# Tuning a minibinder against a restriction endonuclease subunit

Our target is restriction endonuclease subunit R from a Crocinitomicaceae bacterium, or possibly one domain of it. The site is a patch of beta strands and loops toward its N-terminus.

Here is the target: MATETNQAWVQIGEQRLPQLNLPPFAANFRTSDKRNEIKCLSRKKFVALEPEEWVRQHWLHHLSQALNYPLGLISVEHPLNLNGMTRRADIICHDRQGQALLMVECKRHDVPLSKAVLDQILRYHLALKTPTILISNGMQHQAFSAGTNGFEALDFLPLYPKNAEK

And here is our starting binder, 65 residues long: MISIEKAKEVAKRYKDLVKKDGDVETIEEGDYIYILKREGDYINVSVRPKDEPIPIFFEIHKDEL

Modelled complex:
């Protein structure tokens, strides 16, 4: 399975992009003297190819192609305000009424999703009142929904709900 | 493994087959299929293994050729 693919899947200069535990997609790369770039599905432009961006692009394609989230309702690097401080969410998926359905926090593939890392992210999103969060480093993916007593782990990746079509 | 270095080699070798904007050429080499398309100052190189339907694209500027 994935344990047999420990080599770089795509080589771009000195960058080696691993095969992630997500469906492949037709990635579009560009390179220059200054940086390597990848075309962002949501932003419709080439952006810097950072390791986290490789994970983010996989999720953008998977959310829209397999999980039925409308691409036009997905925002990338969305500004958030928490206690007067501005931050950016990696990915936010909205319903047609403009309500946030799912937030995705992307980490680079080589950052372990330890309990400490997850707890920090979950605490932050509890303060934001995020209804559902998906945390992924591209190799492991963990989803949580807000309940009455904090976040509860989900055994599945959340699909775009059919009742949100109204 | 798919690499931009190999895509550049293929583009350099066959760039004269795709001189005009919109020109397209398909090159089969080894276990890979390359599709070159002239898009202004770029050659877009689509690369896939023969047994895989999903390609990777590299946009290569003429100055790198």
């Amino acid at each position: 399975m994935a344990t047999e693919t420990n080599q770089a899947w795509v080589q771009i200069g000195e960058q080696r992009l691993p095969q992630l535990n997500l469906p492949p997609f037709a990635a579009n790369f560009r390179t220059s003297d200054k940086r390597n770039e990848i075309k962002c599905l949501s932003r419709k432009k080439f952006v810097a190819l950072e390791p986290e961006e490789w994970v983010r692009q996989h999720w953008l394609h998977h959310l829209s192609q397999a999980l039925n989230y409308p691409l036009g309702l997905i925002s990338v690097e969305h500004p958030l305000n928490l206690n007067g401080m501005t931050r950016r969410a990696d990915i936010i998926c909205h319903d047609r009424q403009g309500q946030a359905l799912l937030m995705v926090e992307c980490k680079r593939h080589d950052v372990p999703l330890s309990k400490a890392v997850l707890d920090q992210i979950l605490r932050y999103h509890l303060a934001l009142k995020t209804p559902t969060i998906l945390i992924s480093n591209g190799m492991q993916h963990q989803a949580f929904s807000a309940g009455t007593n904090g976040f509860e782990a989900l055994d599945f990746l959340p699909l775009y709900p059919k009742n949100a079509e109204k | 493994m798919i690499s931009i270095e190999k895509a550049k080699e293929v583009a350099k070798r066959y760039k004269d087959l795709v001189k005009k904007d919109g020109d397209v050429e398909t090159i089969e080499e080894g276990d890979y299929i390359y599709i070159l398309k002239r898009e202004g100052d770029y050659i877009n190189v689509s690369v896939r293994p023969k047994d895989e339907p999903i390609p990777i694209f590299f946009e290569i500027h003429k100055d790198e050729l």

All the structures and binding effects we discuss come from computer prediction, with no laboratory measurement behind them.

The binder makes contact mainly through two segments. Its first five residues lie along the target from Ala8 to Gly13. Its residues 54 to 59, running from a loop into the fourth strand, follow target Pro24 to Arg30. Each trial makes one mutation in the parent sequence, meaning the best design so far.

## Trial 1: I4N

We begin with I4N, which is predicted to weaken binding sharply. Binder Ile4, in the first helix, makes a backbone hydrogen bond with target Gln11 and rests against Ile12 and Thr31. With asparagine, the binder cannot be placed reliably, perhaps because a polar amide suits this largely nonpolar spot poorly.

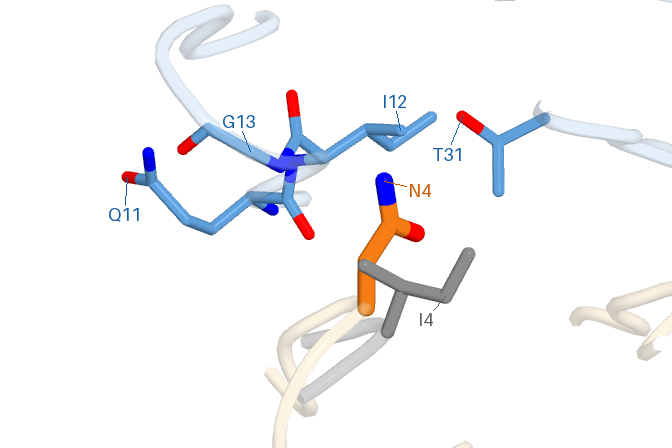
I4N overlaid on the parent's pose, with the old side chain gray, the new one orange, and target Gln11, Ile12, Gly13 and Thr31 blue. Dashes in these pictures mark polar contacts in a single prediction; a bond that most other predictions lack is treated as absent in the text.

## Trial 2: P55V

With P55V, predicted binding is greatly reduced. Binder Pro55 touches target Ala26 from the loop before the fourth strand, and the valine variant has no dependable pose. Proline restricts the backbone, so it may hold that strand ready to pair.

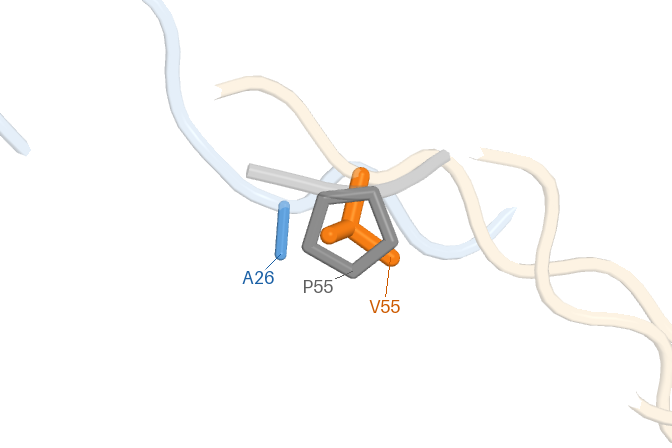
P55V beside target Ala26.

## Trial 3: I2F

I2F is predicted to weaken binding. In the binder's opening loop, Ile2 forms backbone hydrogen bonds with target Trp9 and Gln11. Phenylalanine could in principle form them too, yet the binder's placement becomes uncertain. The contacts do not tell us why.

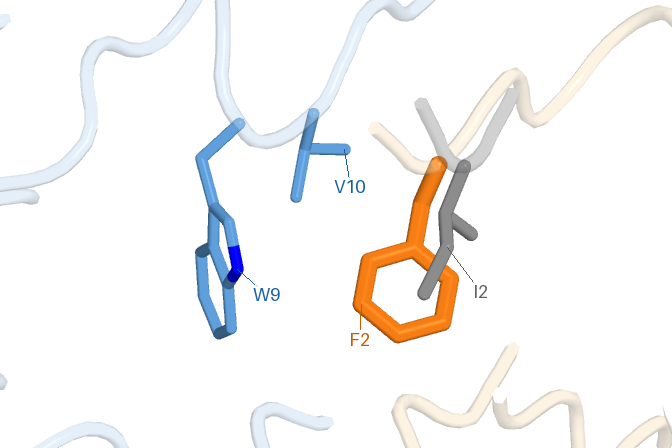
I2F with target Trp9 and Val10.

## Trial 4: I54Y

Next comes I54Y, predicted to destabilize the complex severely. The binder's loop residue Ile54 nestles against target Pro24, Phe25 and Ala26, whereas tyrosine yields no trustworthy arrangement. Its larger, hydroxyl-bearing ring may fit this nonpolar loop badly.

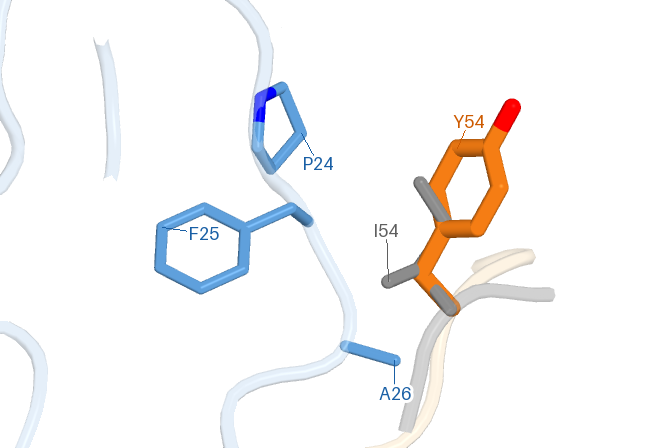
I54Y superimposed on the parent's pose, near target Pro24, Phe25 and Ala26.

## Trial 5: F57H

F57H is predicted to strengthen binding greatly, and it enters the parent sequence. On the binder's fourth strand, both residues touch target Ala26 and Asn28 and pair through the backbone with Ala27 and Phe29. The contacts therefore leave the gain unexplained. One possibility is that something smaller than phenylalanine sits more comfortably here.

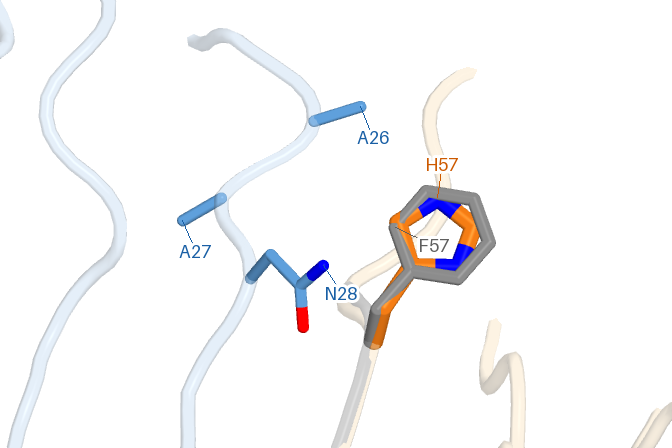
F57H alongside target Ala26, Ala27 and Asn28.

## Trial 6: F58Y

One residue along, F58Y leaves predicted binding much reduced. Binder Phe58 lies against target Val10 and Phe29, and the tyrosine variant finds no convincing pose. We have added only a hydroxyl, which suggests that this greasy patch lacks either room or a hydrogen-bond partner for it.

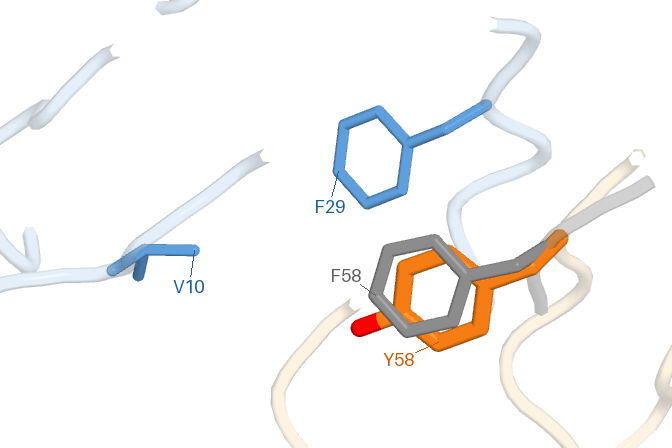
F58Y with target Val10 and Phe29.

## Trial 7: E59I

E59I is predicted to destabilize the complex substantially. Binder Glu59, also on the fourth strand, pairs with the backbone of target Phe29 and touches Phe46. The variant docks differently, with Ile59 making a backbone hydrogen bond to target Asn21 and contacting Pro23, His62, His141 and Leu157. Notice that a new set of contacts need not mean a better interface.

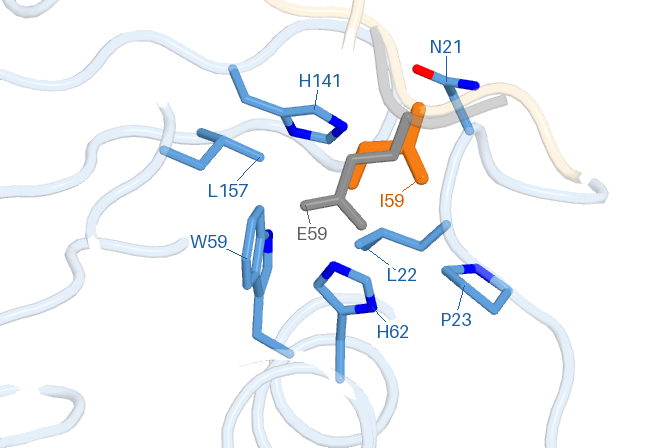
E59I with the parent binder overlaid on the new pose, among target residues including Asn21, Pro23, His62, His141 and Leu157.

## Trial 8: E59D

With E59D, predicted binding is essentially unchanged, and the parent sequence keeps glutamate. The shorter aspartate holds the backbone bond to target Phe29 but no longer reaches Phe46. That contact seems dispensable, at least while the side chain stays polar.

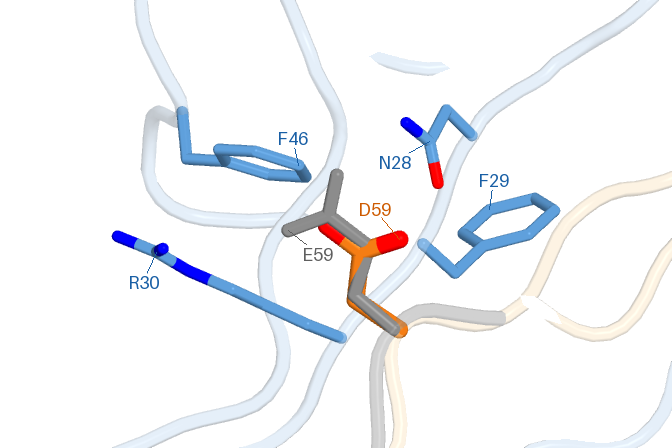
E59D near target Asn28, Phe29, Arg30 and Phe46.

## Trial 9: F58R

F58R is predicted to weaken binding drastically. Where binder Phe58 meets target Val10 and Phe29, arginine leaves us without a reliable complex. Pressing a charge against nonpolar side chains probably costs it water and offers little in return.

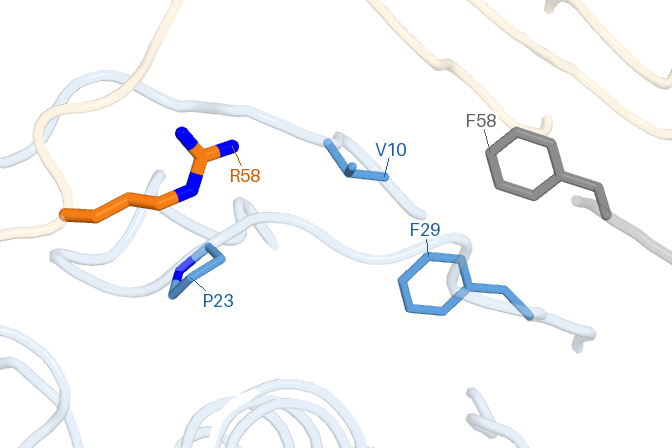
F58R laid over the parent's pose, with target Val10, Pro23 and Phe29.

## Trial 10: I4M

Back in the first helix, I4M improves predicted binding and joins F57H in the parent sequence. Methionine keeps the backbone bond to target Gln11 and the contacts with Ile12 and Thr31, and it also reaches Arg30. Elsewhere, binder Met1 now touches target Arg16, and binder Glu59 touches target Asn28. A longer, flexible, nonpolar chain plausibly fills this space better.

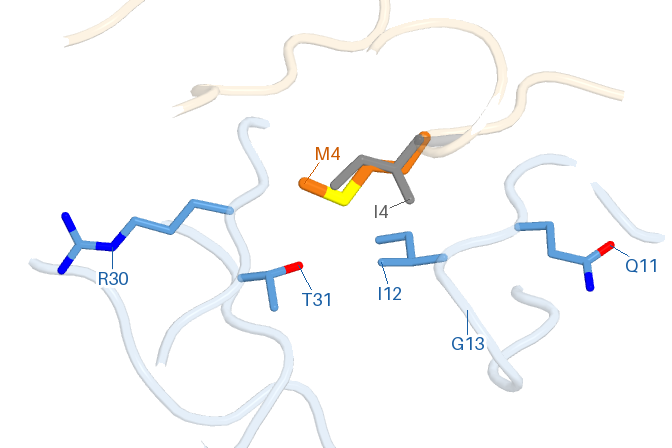
I4M among target Gln11, Ile12, Gly13, Arg30 and Thr31.

## Trial 11: E59L

For E59L, predicted binding is sharply reduced. In the current parent sequence, Glu59 both touches and hydrogen-bonds to target Asn28. Leucine gives that up and meets target Arg30, while keeping the Phe29 backbone bond and the Phe46 contact. Taken with isoleucine and aspartate, this suggests that polarity matters here.

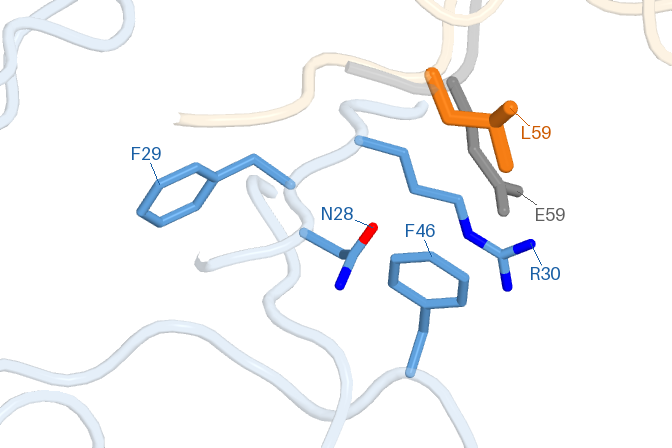
E59L beside target Asn28, Phe29, Arg30 and Phe46.

## Trial 12: M4T

M4T is predicted to destabilize the complex greatly. Threonine retains target Gln11 and Thr31 and adds a hydrogen bond to the Gly13 backbone, but loses Ile12 and Arg30. Despite some new contacts elsewhere, binder Met1 lets go of target Val10 and Arg16, and binder Ile2 loses its backbone bond to target Trp9. The added hydrogen bond apparently cannot replace nonpolar packing.

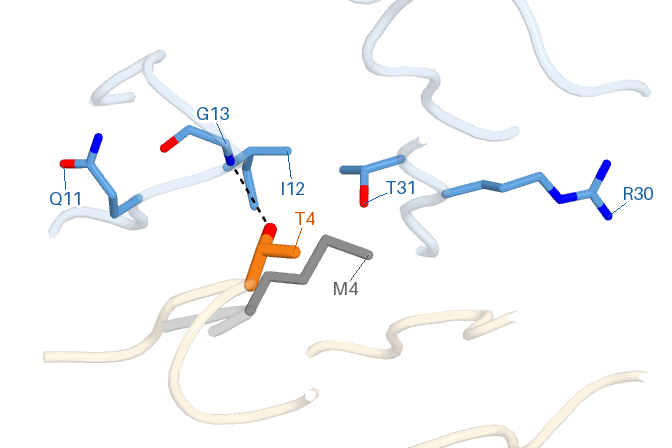
M4T with target Gln11, Ile12, Gly13, Arg30 and Thr31.

## Trial 13: M1W

At the binder's N-terminus, M1W is predicted to weaken binding considerably. Methionine spreads across target Ala8, Val10, Gln11 and Arg16. Tryptophan keeps the latter two but trades Ala8 and Val10 for Trp9. Its rigid rings may be unable to follow the surface as methionine does.

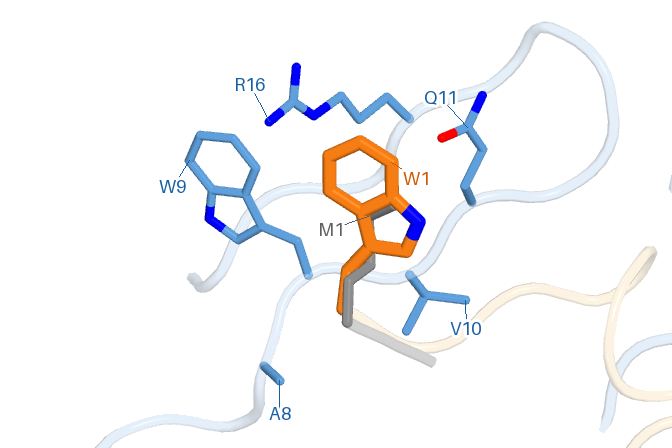
M1W near target Ala8, Trp9, Val10, Gln11 and Arg16.

## Trial 14: H57L

H57L leaves predicted binding about the same, so histidine stays. Leucine preserves the backbone pairing and the contact with target Asn28, though not Ala26. Nearby, binder Met4 gains target Phe29, while other contacts lapse, including the hydrogen bond from binder Glu59 to target Asn28. Histidine's ring does not appear essential.

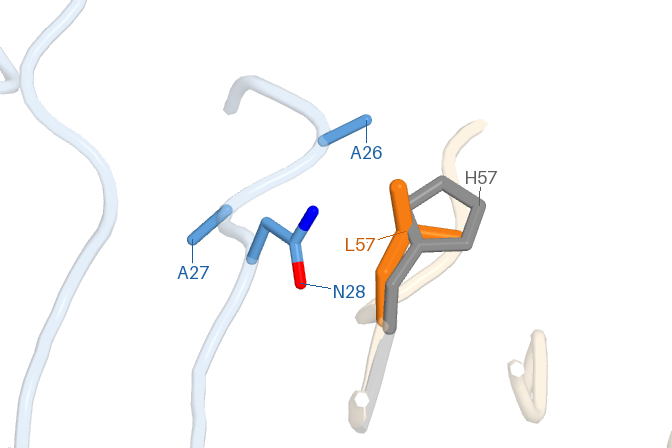
H57L beside target Ala26, Ala27 and Asn28.

## Trial 15: H57N

With H57N, predicted binding is again roughly unchanged, and the parent sequence stands. Asparagine keeps the strand pairing, loses target Ala26 and adds a hydrogen bond to the Ala27 backbone. Binder Met1 parts from target Arg16, and binder Glu59 from target Asn28. Histidine, leucine and asparagine are all smaller than phenylalanine, so size may count for more than polarity.

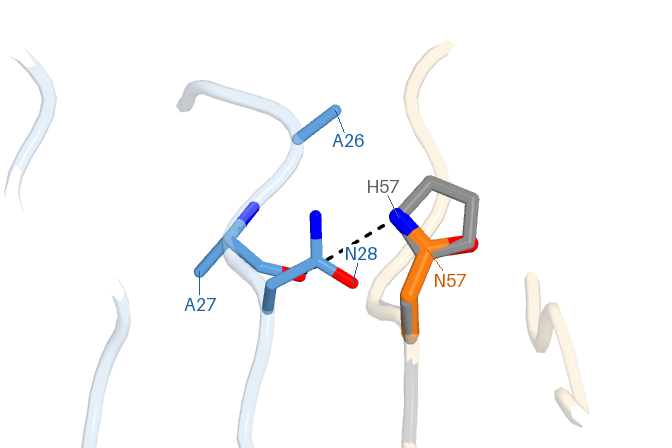
H57N with target Ala26, Ala27 and Asn28.

## Trial 16: F58M

F58M is predicted to weaken binding severely. Binder Phe58 now contacts target Val10, Ile12 and Phe29, and methionine misses Val10. Binder Met4 also loses target Arg30, and hydrogen bonds to target Gly13 and Asn28 disappear. Being nonpolar seems insufficient here; the shape of the phenyl ring probably matters too.

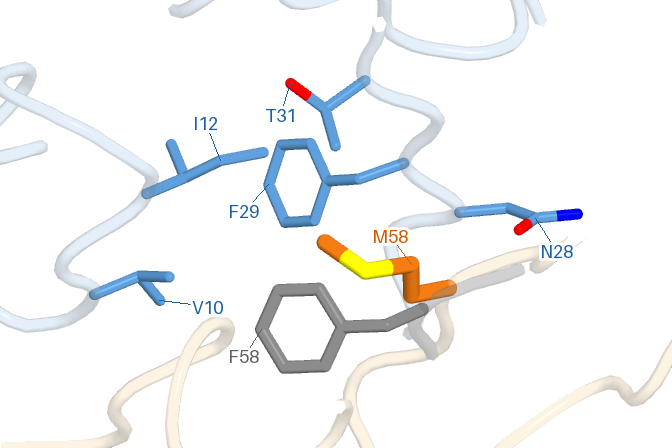
F58M among target Val10, Ile12, Asn28, Phe29 and Thr31.

## Trial 17: E59Q

E59Q makes no appreciable difference to predicted binding, so we keep glutamate. Glutamine retains target Phe29 and Phe46 but moves its side-chain hydrogen bond and packing from Asn28 to Arg30. We can infer that this position prefers a polar group, with the negative charge optional.

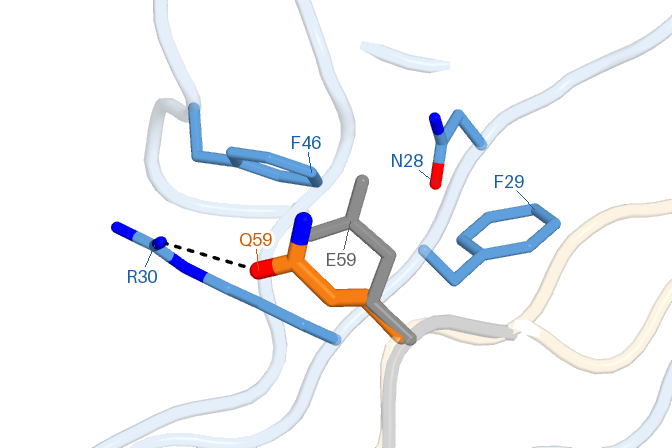
E59Q alongside target Asn28, Phe29, Arg30 and Phe46.

## What this target wants from a binder

The best design carries F57H and I4M. Its interface is modelled with confidence, and its predicted binding is greatly improved over the start.

Here is its sequence: MISMEKAKEVAKRYKDLVKKDGDVETIEEGDYIYILKREGDYINVSVRPKDEPIPIHFEIHKDEL

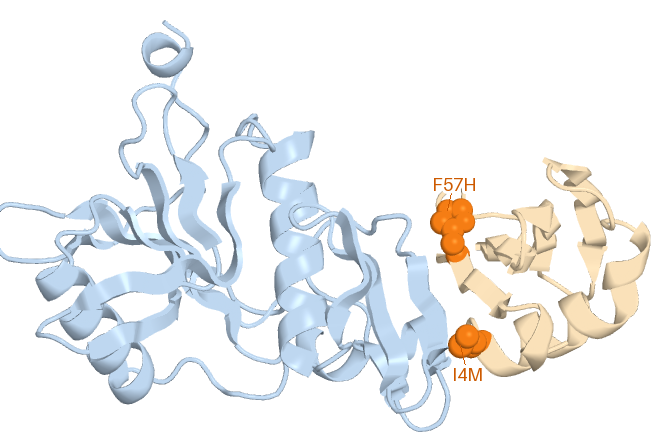
The whole final complex, with the target pale blue, the binder pale orange, and the side chains from I4M and F57H as orange spheres.

So what should you take away? The predictions favor backbone pairing in two places: binder positions 2 and 4 with the target strand carrying Trp9 and Gln11, and positions 57 and 59 with target Ala27 and Phe29.

Around that pairing, they favor well-fitted nonpolar side chains. Binder position 4 does best with methionine, reaching target Ile12, Arg30 and Thr31, and poorly with short polar residues. Position 58 prefers phenylalanine against target Val10, Ile12 and Phe29, with tyrosine, arginine and methionine all far behind.

There is more freedom at binder position 57, where histidine, leucine and asparagine fare alike and phenylalanine is the one to avoid. At 59, the predictions favor glutamate, aspartate or glutamine over isoleucine or leucine. Finally, in the binder's loops, they favor keeping Pro55 and leaving Met1, Ile2 and Ile54 in place, since the bulky aromatic tried at each of those three reduces predicted binding.